Student: The target is an IrrE N-terminal-like domain-containing protein from Alphaproteobacteria.

Target sequence: MIHAEALAPIEMFLNRIGLPVTRSALSEDSFLPGVVIKKGALVVDPERLGSPGDILHEAGHLAVAPGRLRNHLDGNIDACAAALIADPELGVTDAEAAQIARTEPQAIAWSYAAALAAGVSPACVFWEQGYGGQHGGAPQLVMMQVAQGFFPGVQGLVRAELCSAPPPFGDPADPGPFPQMKRWLAA

Starting minibinder: DIFNPRLLSRMASIYKSLDDLPPDKLDYLKALFRYNYGDPDEDPSEEDLRLFYEQARRFIRPWRAAQ

Tutor: Every structure and effect here comes from a prediction model, with no measurement of binding.

Student: The first mutant is F59Y, in the binder's third helix. Phe59 rests against the target's Leu141, Met144, Gln145, Gln148 and Phe150. What does adding a hydroxyl do?

Tutor: Predicted affinity is far lower than for the starting design, and the mutant has no reliable placement on the target. The ring may sit too snugly to accommodate an extra polar group.

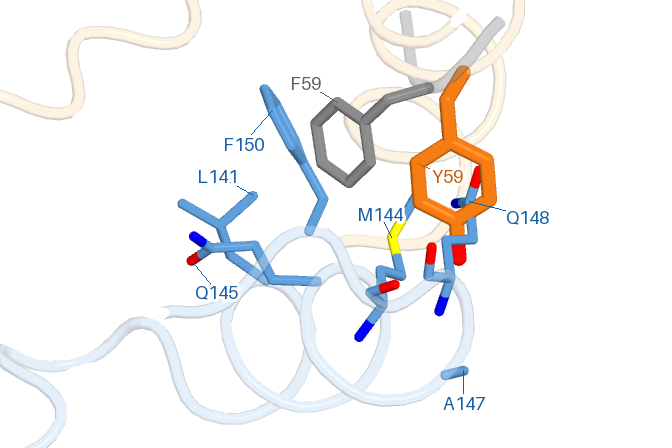
F59Y overlaid on the parent's pose, with the old side chain gray, the new one orange, and target residues including Met144 and Phe150 blue. Dashes in these pictures mark polar contacts in a single prediction; the description keeps to bonds found in a majority of the models.

Student: In the same helix, Phe52 touches the target's Phe150 and Phe169. What about F52V?

Tutor: This gives much lower predicted affinity and leaves the complex uncertain. Valine is hydrophobic, but probably too short to span the two target rings.

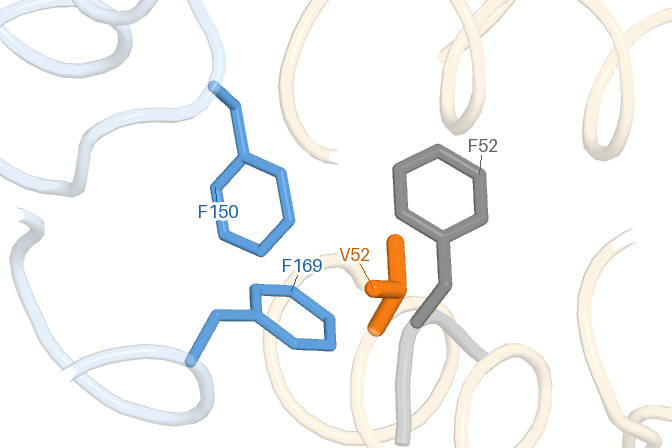
F52V beside the target's Phe150 and Phe169.

Student: Next come G38V and L51I together. The binder's loop residue Gly38 grazes target Arg159, while Leu51, in helix three, lies against target Pro168 and Phe169.

Tutor: Predicted affinity is far lower, with no dependable contacts to inspect. Both new side chains branch close to the backbone, which could strain the loop or the helix, but neither can be blamed individually.

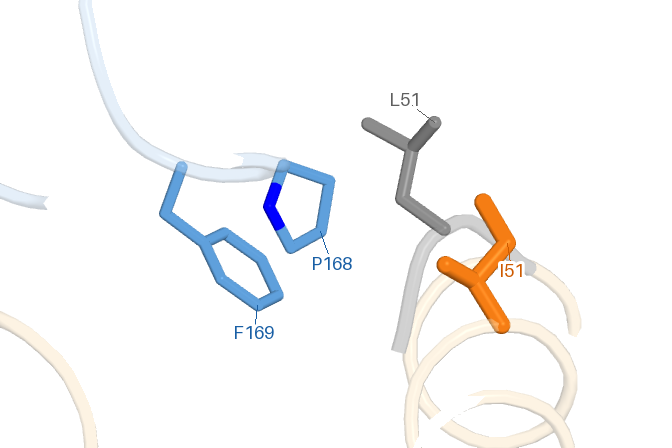
L51I near the target's Pro168 and Phe169.

Student: How about N36R with Y37V, in helix two? Asn36 touches target Pro152, and Tyr37 meets target Gln155 and Phe169 while its backbone hydrogen-bonds to Arg159.

Tutor: The pair has much lower predicted affinity, and no convincing arrangement emerges. Arginine's bulk and charge or valine's poor fit in helices could be responsible.

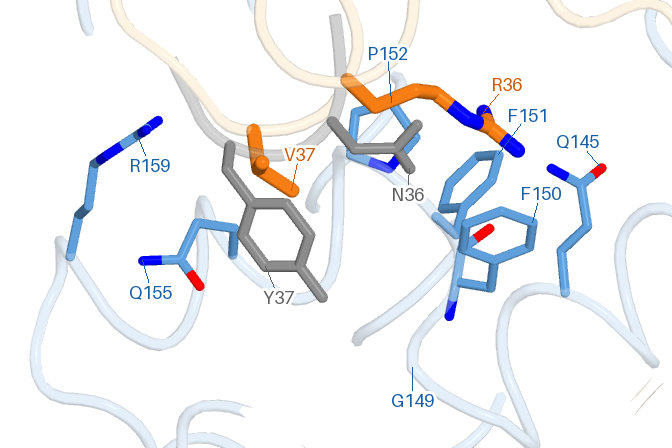
N36R and Y37V overlaid on the parent's pose, near target Pro152, Gln155 and Arg159.

Student: L51W changes only the leucine that sits on target Pro168 and Phe169. How does tryptophan fare?

Tutor: Its predicted affinity is far lower, and the binder's position is unresolved. The double ring may be too broad for that spot.

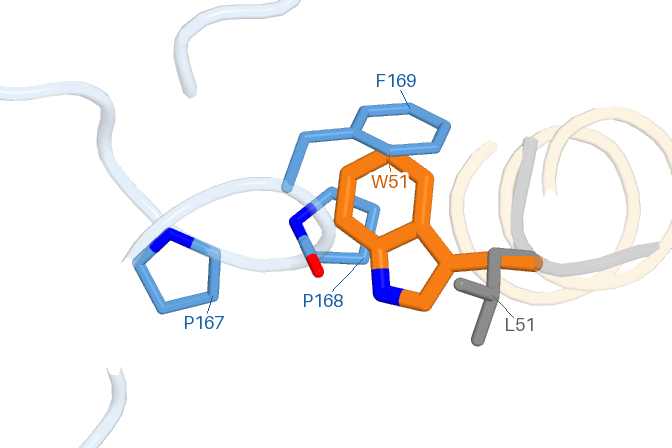
L51W superimposed on the parent's pose, with target Pro167, Pro168 and Phe169.

Student: Y37N replaces the tyrosine lying against target Gln155 and Phe169 and bonded through its backbone to Arg159. What happens?

Tutor: Predicted affinity is higher, so this mutant becomes the parent for further substitutions. Asn37 keeps the backbone bond and gives up the ring's packing. Binder Glu54, Gln55 and Pro62 gain contacts with target Pro168, Phe169 and Gln148, respectively, while binder Asp48 leaves Phe169. Removing the ring may let helix three settle differently.

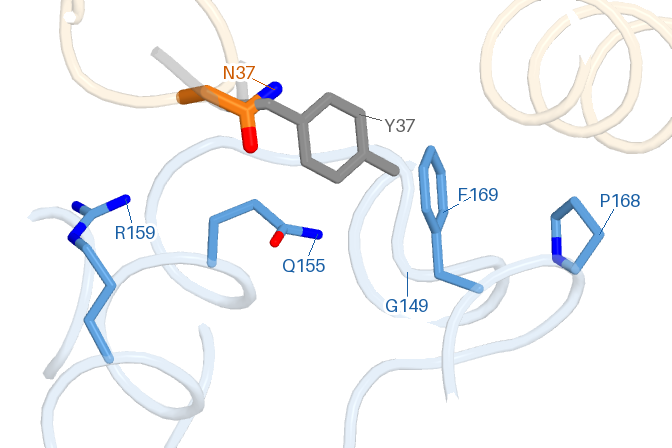
Y37N with the target's Gln155, Arg159 and Phe169.

Student: In this parent, Phe59 contacts target Met144, Gln145, Gln148 and Phe150, and Ala66, near the binder's end, just brushes Met144. What of F59T plus A66S?

Tutor: Predicted affinity is much lower, without a trustworthy model of the complex. Losing the large ring seems the likelier cause, though the substitutions are not separated.

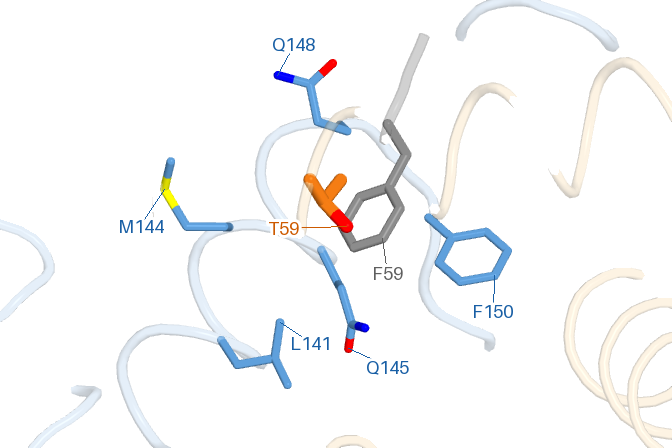
F59T among the target's Met144, Gln145, Gln148 and Phe150.

Student: L51F swaps the leucine on target Pro168 and Phe169 for a single ring. How does that compare with the parent?

Tutor: It comes out far lower in predicted affinity and cannot be placed with confidence. Together with tryptophan, it suggests that rigid aromatic bulk fits poorly here.

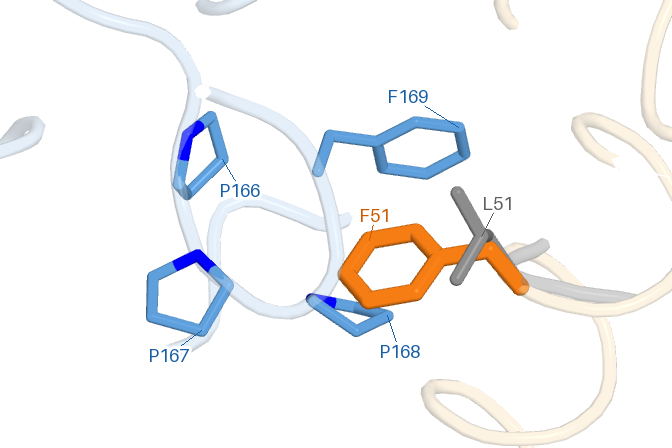
L51F overlaid on the parent's pose, beside target Pro166, Pro167, Pro168 and Phe169.

Student: Leu8, in the binder's first helix, reaches target Phe150. What does L8Y do?

Tutor: It makes predicted affinity much lower, and the binding geometry is unclear. Several binder side chains already gather around Phe150, so tyrosine may crowd them.

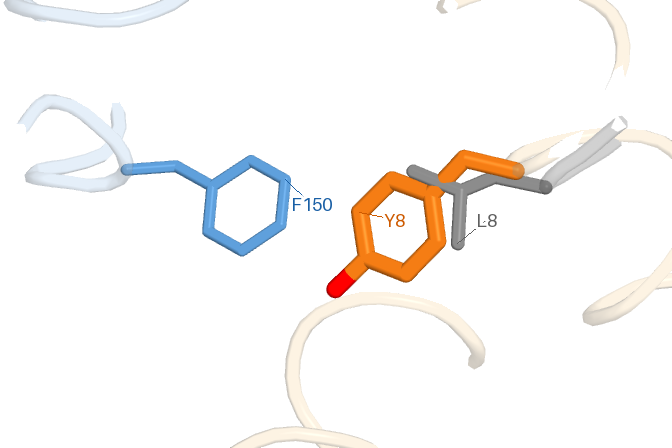
L8Y superimposed on the parent's pose, next to target Phe150.

Student: Pro62, in helix three, touches target Gln148. And P62V?

Tutor: Predicted affinity is higher, and the substitution is carried forward. Val62 contacts target Met144 as well as Gln148. It probably supplies useful hydrophobic packing, and replacing proline also provides a backbone NH that may steady the helix.

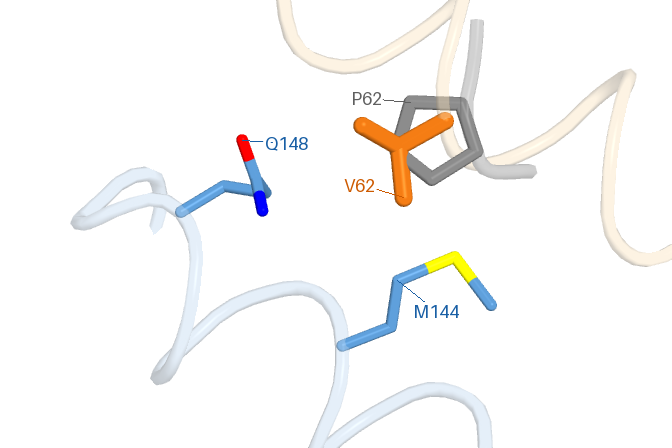
P62V with the target's Met144 and Gln148.

Student: Now N36Q with G38Q. In the parent, Asn36 only skims target Phe150, Phe151, Pro152 and Gln155, and Gly38 hardly reaches target Arg159.

Tutor: Together they give higher predicted affinity and form the new parent. Gln36 hydrogen-bonds to the target backbone at Phe150 and Phe151, and packs against Phe151 and Pro152. Gln38 lies against target Pro105 and Pro152, with hydrogen bonds to Gln106 and the Pro152 backbone. Glutamine's reach and amide group seem to suit these polar sites, though this mutant alone cannot divide the credit.

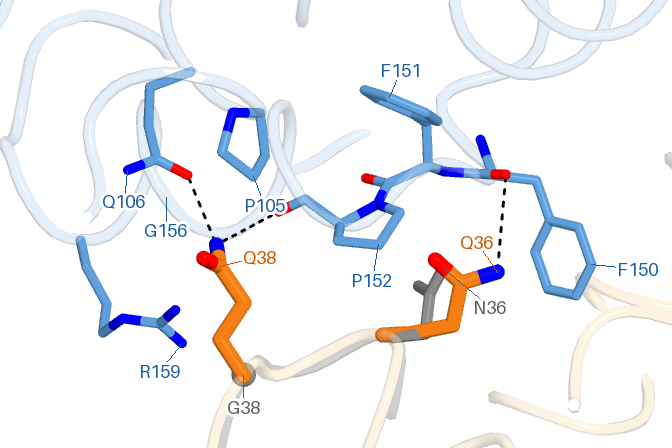
N36Q and G38Q with target Pro105, Gln106, Phe150, Phe151 and Pro152.

Student: Q36N reverts the glutamine bonded to the target's Phe150 and Phe151 backbone, leaving binder Gln38 in place. What follows?

Tutor: Predicted affinity is about the same, and the parent keeps Gln36. Asn36 bonds only to the Phe151 backbone, so the longer side chain's extra contacts appear dispensable. That points to G38Q as the main source of the pair's gain.

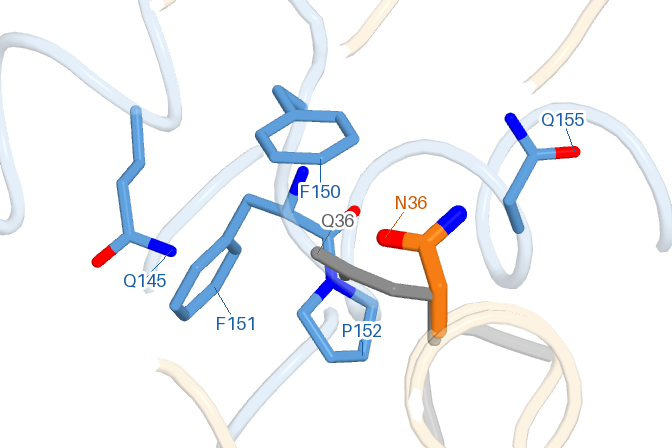
Q36N near the target's Phe150, Phe151 and Pro152.

Student: L51K brings a charge to where leucine meets target Pro168 and Phe169. What is the result?

Tutor: There is little change in predicted affinity, so Leu51 stays. Lys51 keeps both contacts, binder Asp48 regains Phe169, and binder Arg58 hydrogen-bonds to the target's Pro167 backbone. Lysine's flexible hydrocarbon stretch can presumably stand in for leucine in a way the rings, tried in earlier parents, cannot.

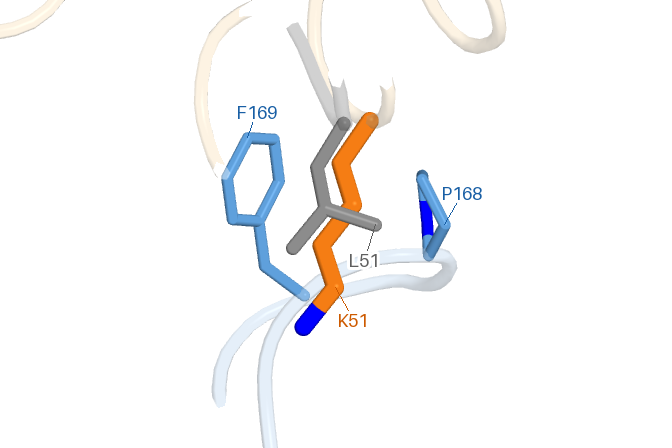
L51K beside the target's Pro168 and Phe169.

Student: F52Y adds a hydroxyl to the ring contacting target Phe150 and Phe169. How does it do?

Tutor: Predicted affinity is lower. Tyr52 touches the same two residues, so the contacts do not explain the drop. There may be a cost to putting a hydroxyl in nonpolar surroundings.

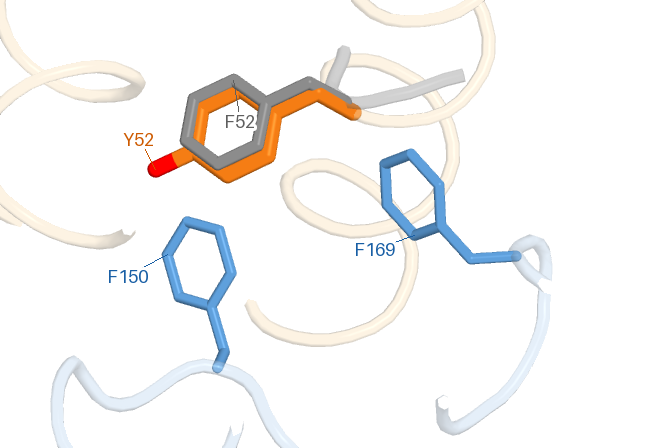
F52Y with the target's Phe150 and Phe169.

Student: Gln55, in helix three, hydrogen-bonds to the target's Gly149 backbone and touches Phe150, Pro168 and Phe169. What about Q55W?

Tutor: The mutant has lower predicted affinity. Trp55 packs against all four but loses the hydrogen bond. Binder Gln36 gains packing with target Phe150, while binder Leu8 and Glu54 lose touch with Phe150 and Pro168, respectively. The larger ring seems to sacrifice a polar anchor and displace its neighbours.

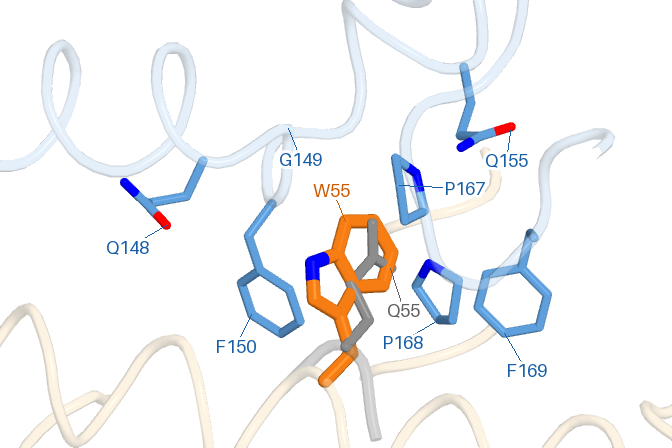
Q55W among the target's Gly149, Phe150, Pro168 and Phe169.

Student: Back at binder Phe52, against target Phe150 and Phe169, what does F52H give?

Tutor: Lower predicted affinity than the parent. His52 retains Phe150 and picks up target Pro152, but loses Phe169. Taken with valine and tyrosine, this suggests the position favors a full-sized, nonpolar ring.

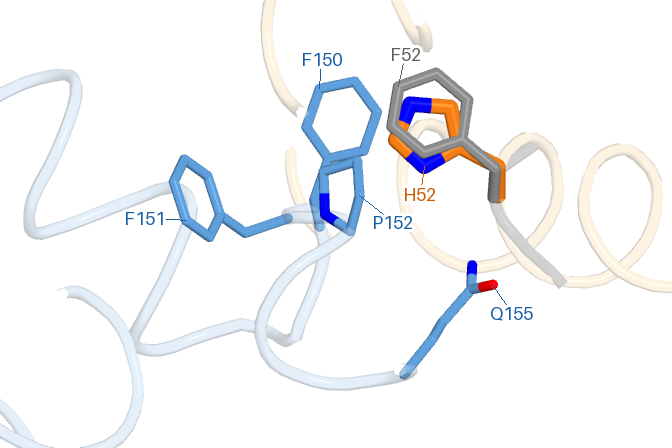
F52H with the parent overlaid on the mutant's pose, near target Phe150, Phe151 and Pro152.

Student: Consider F3H with Y35M. Phe3, in the binder's opening loop, contacts target Leu141, Gln145 and Phe150, and Tyr35, in helix two, rests on target Pro152.

Tutor: For this pair, predicted affinity is lower. His3 touches and hydrogen-bonds to Gln145 but loses Leu141 and Phe150, and Met35 scarcely reaches Pro152. Binder Pro5 and Ala66 pick up target Leu141 and Met144, respectively, apparently without making up the difference. Lost packing at either substituted position could matter.

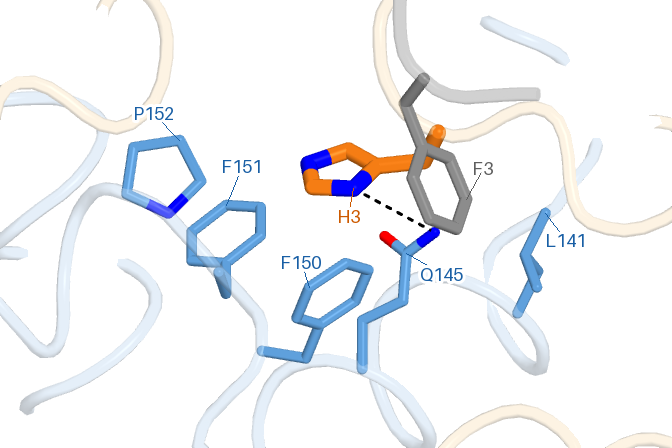
F3H near the target's Leu141, Gln145 and Phe150.

Student: Binder Asn37 bonds to target Arg159 through its own backbone. What does N37S change?

Tutor: Predicted affinity is essentially level, and Asn37 is retained. Ser37 makes the same bond, and binder Leu32 gains contact with target Phe150. Either small polar residue probably serves because the backbone supplies the interaction.

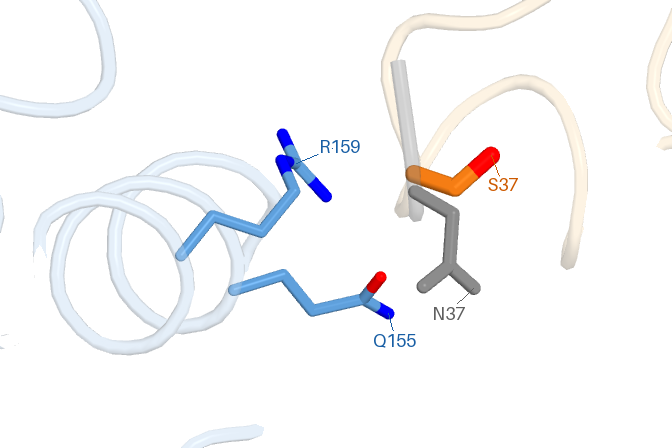
N37S beside the target's Gln155 and Arg159.

Student: Which design is best overall?

Tutor: The one carrying N36Q, Y37N, G38Q and P62V. Its predicted affinity is far higher than the starting design's, and its interface is modelled with confidence.

Final sequence: DIFNPRLLSRMASIYKSLDDLPPDKLDYLKALFRYQNQDPDEDPSEEDLRLFYEQARRFIRVWRAAQ

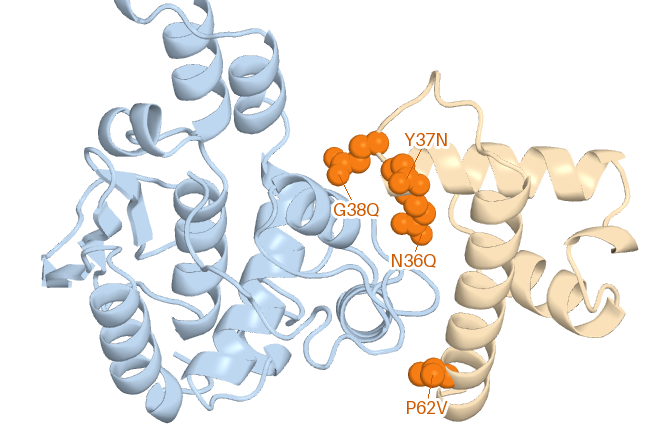
The final complex, with the target pale blue, the binder pale orange, and side chains that differ from the start as orange spheres.

Student: So what does this target want from a binder?

Tutor: The predictions favor a nonpolar cluster around target Phe150, built from binder Phe3, Leu8, Phe52, Ala56 and Phe59. Phenylalanine does best among the residues tried at 52 and 59. At the edges, they favor valine at 62 against target Met144 and Gln148, and a flexible chain such as leucine or lysine at 51 against target Pro168 and Phe169.

They also favor polar side chains that reach the target's backbone: Gln55 to Gly149, and Gln38 to Pro152, with a further bond to target Gln106. Binder position 36 accepts glutamine or asparagine, and 37 suits a small polar residue whose backbone meets target Arg159. They argue against aromatic bulk at 51, tryptophan at 55, tyrosine at 8, 52 or 59, and smaller replacements for Phe52.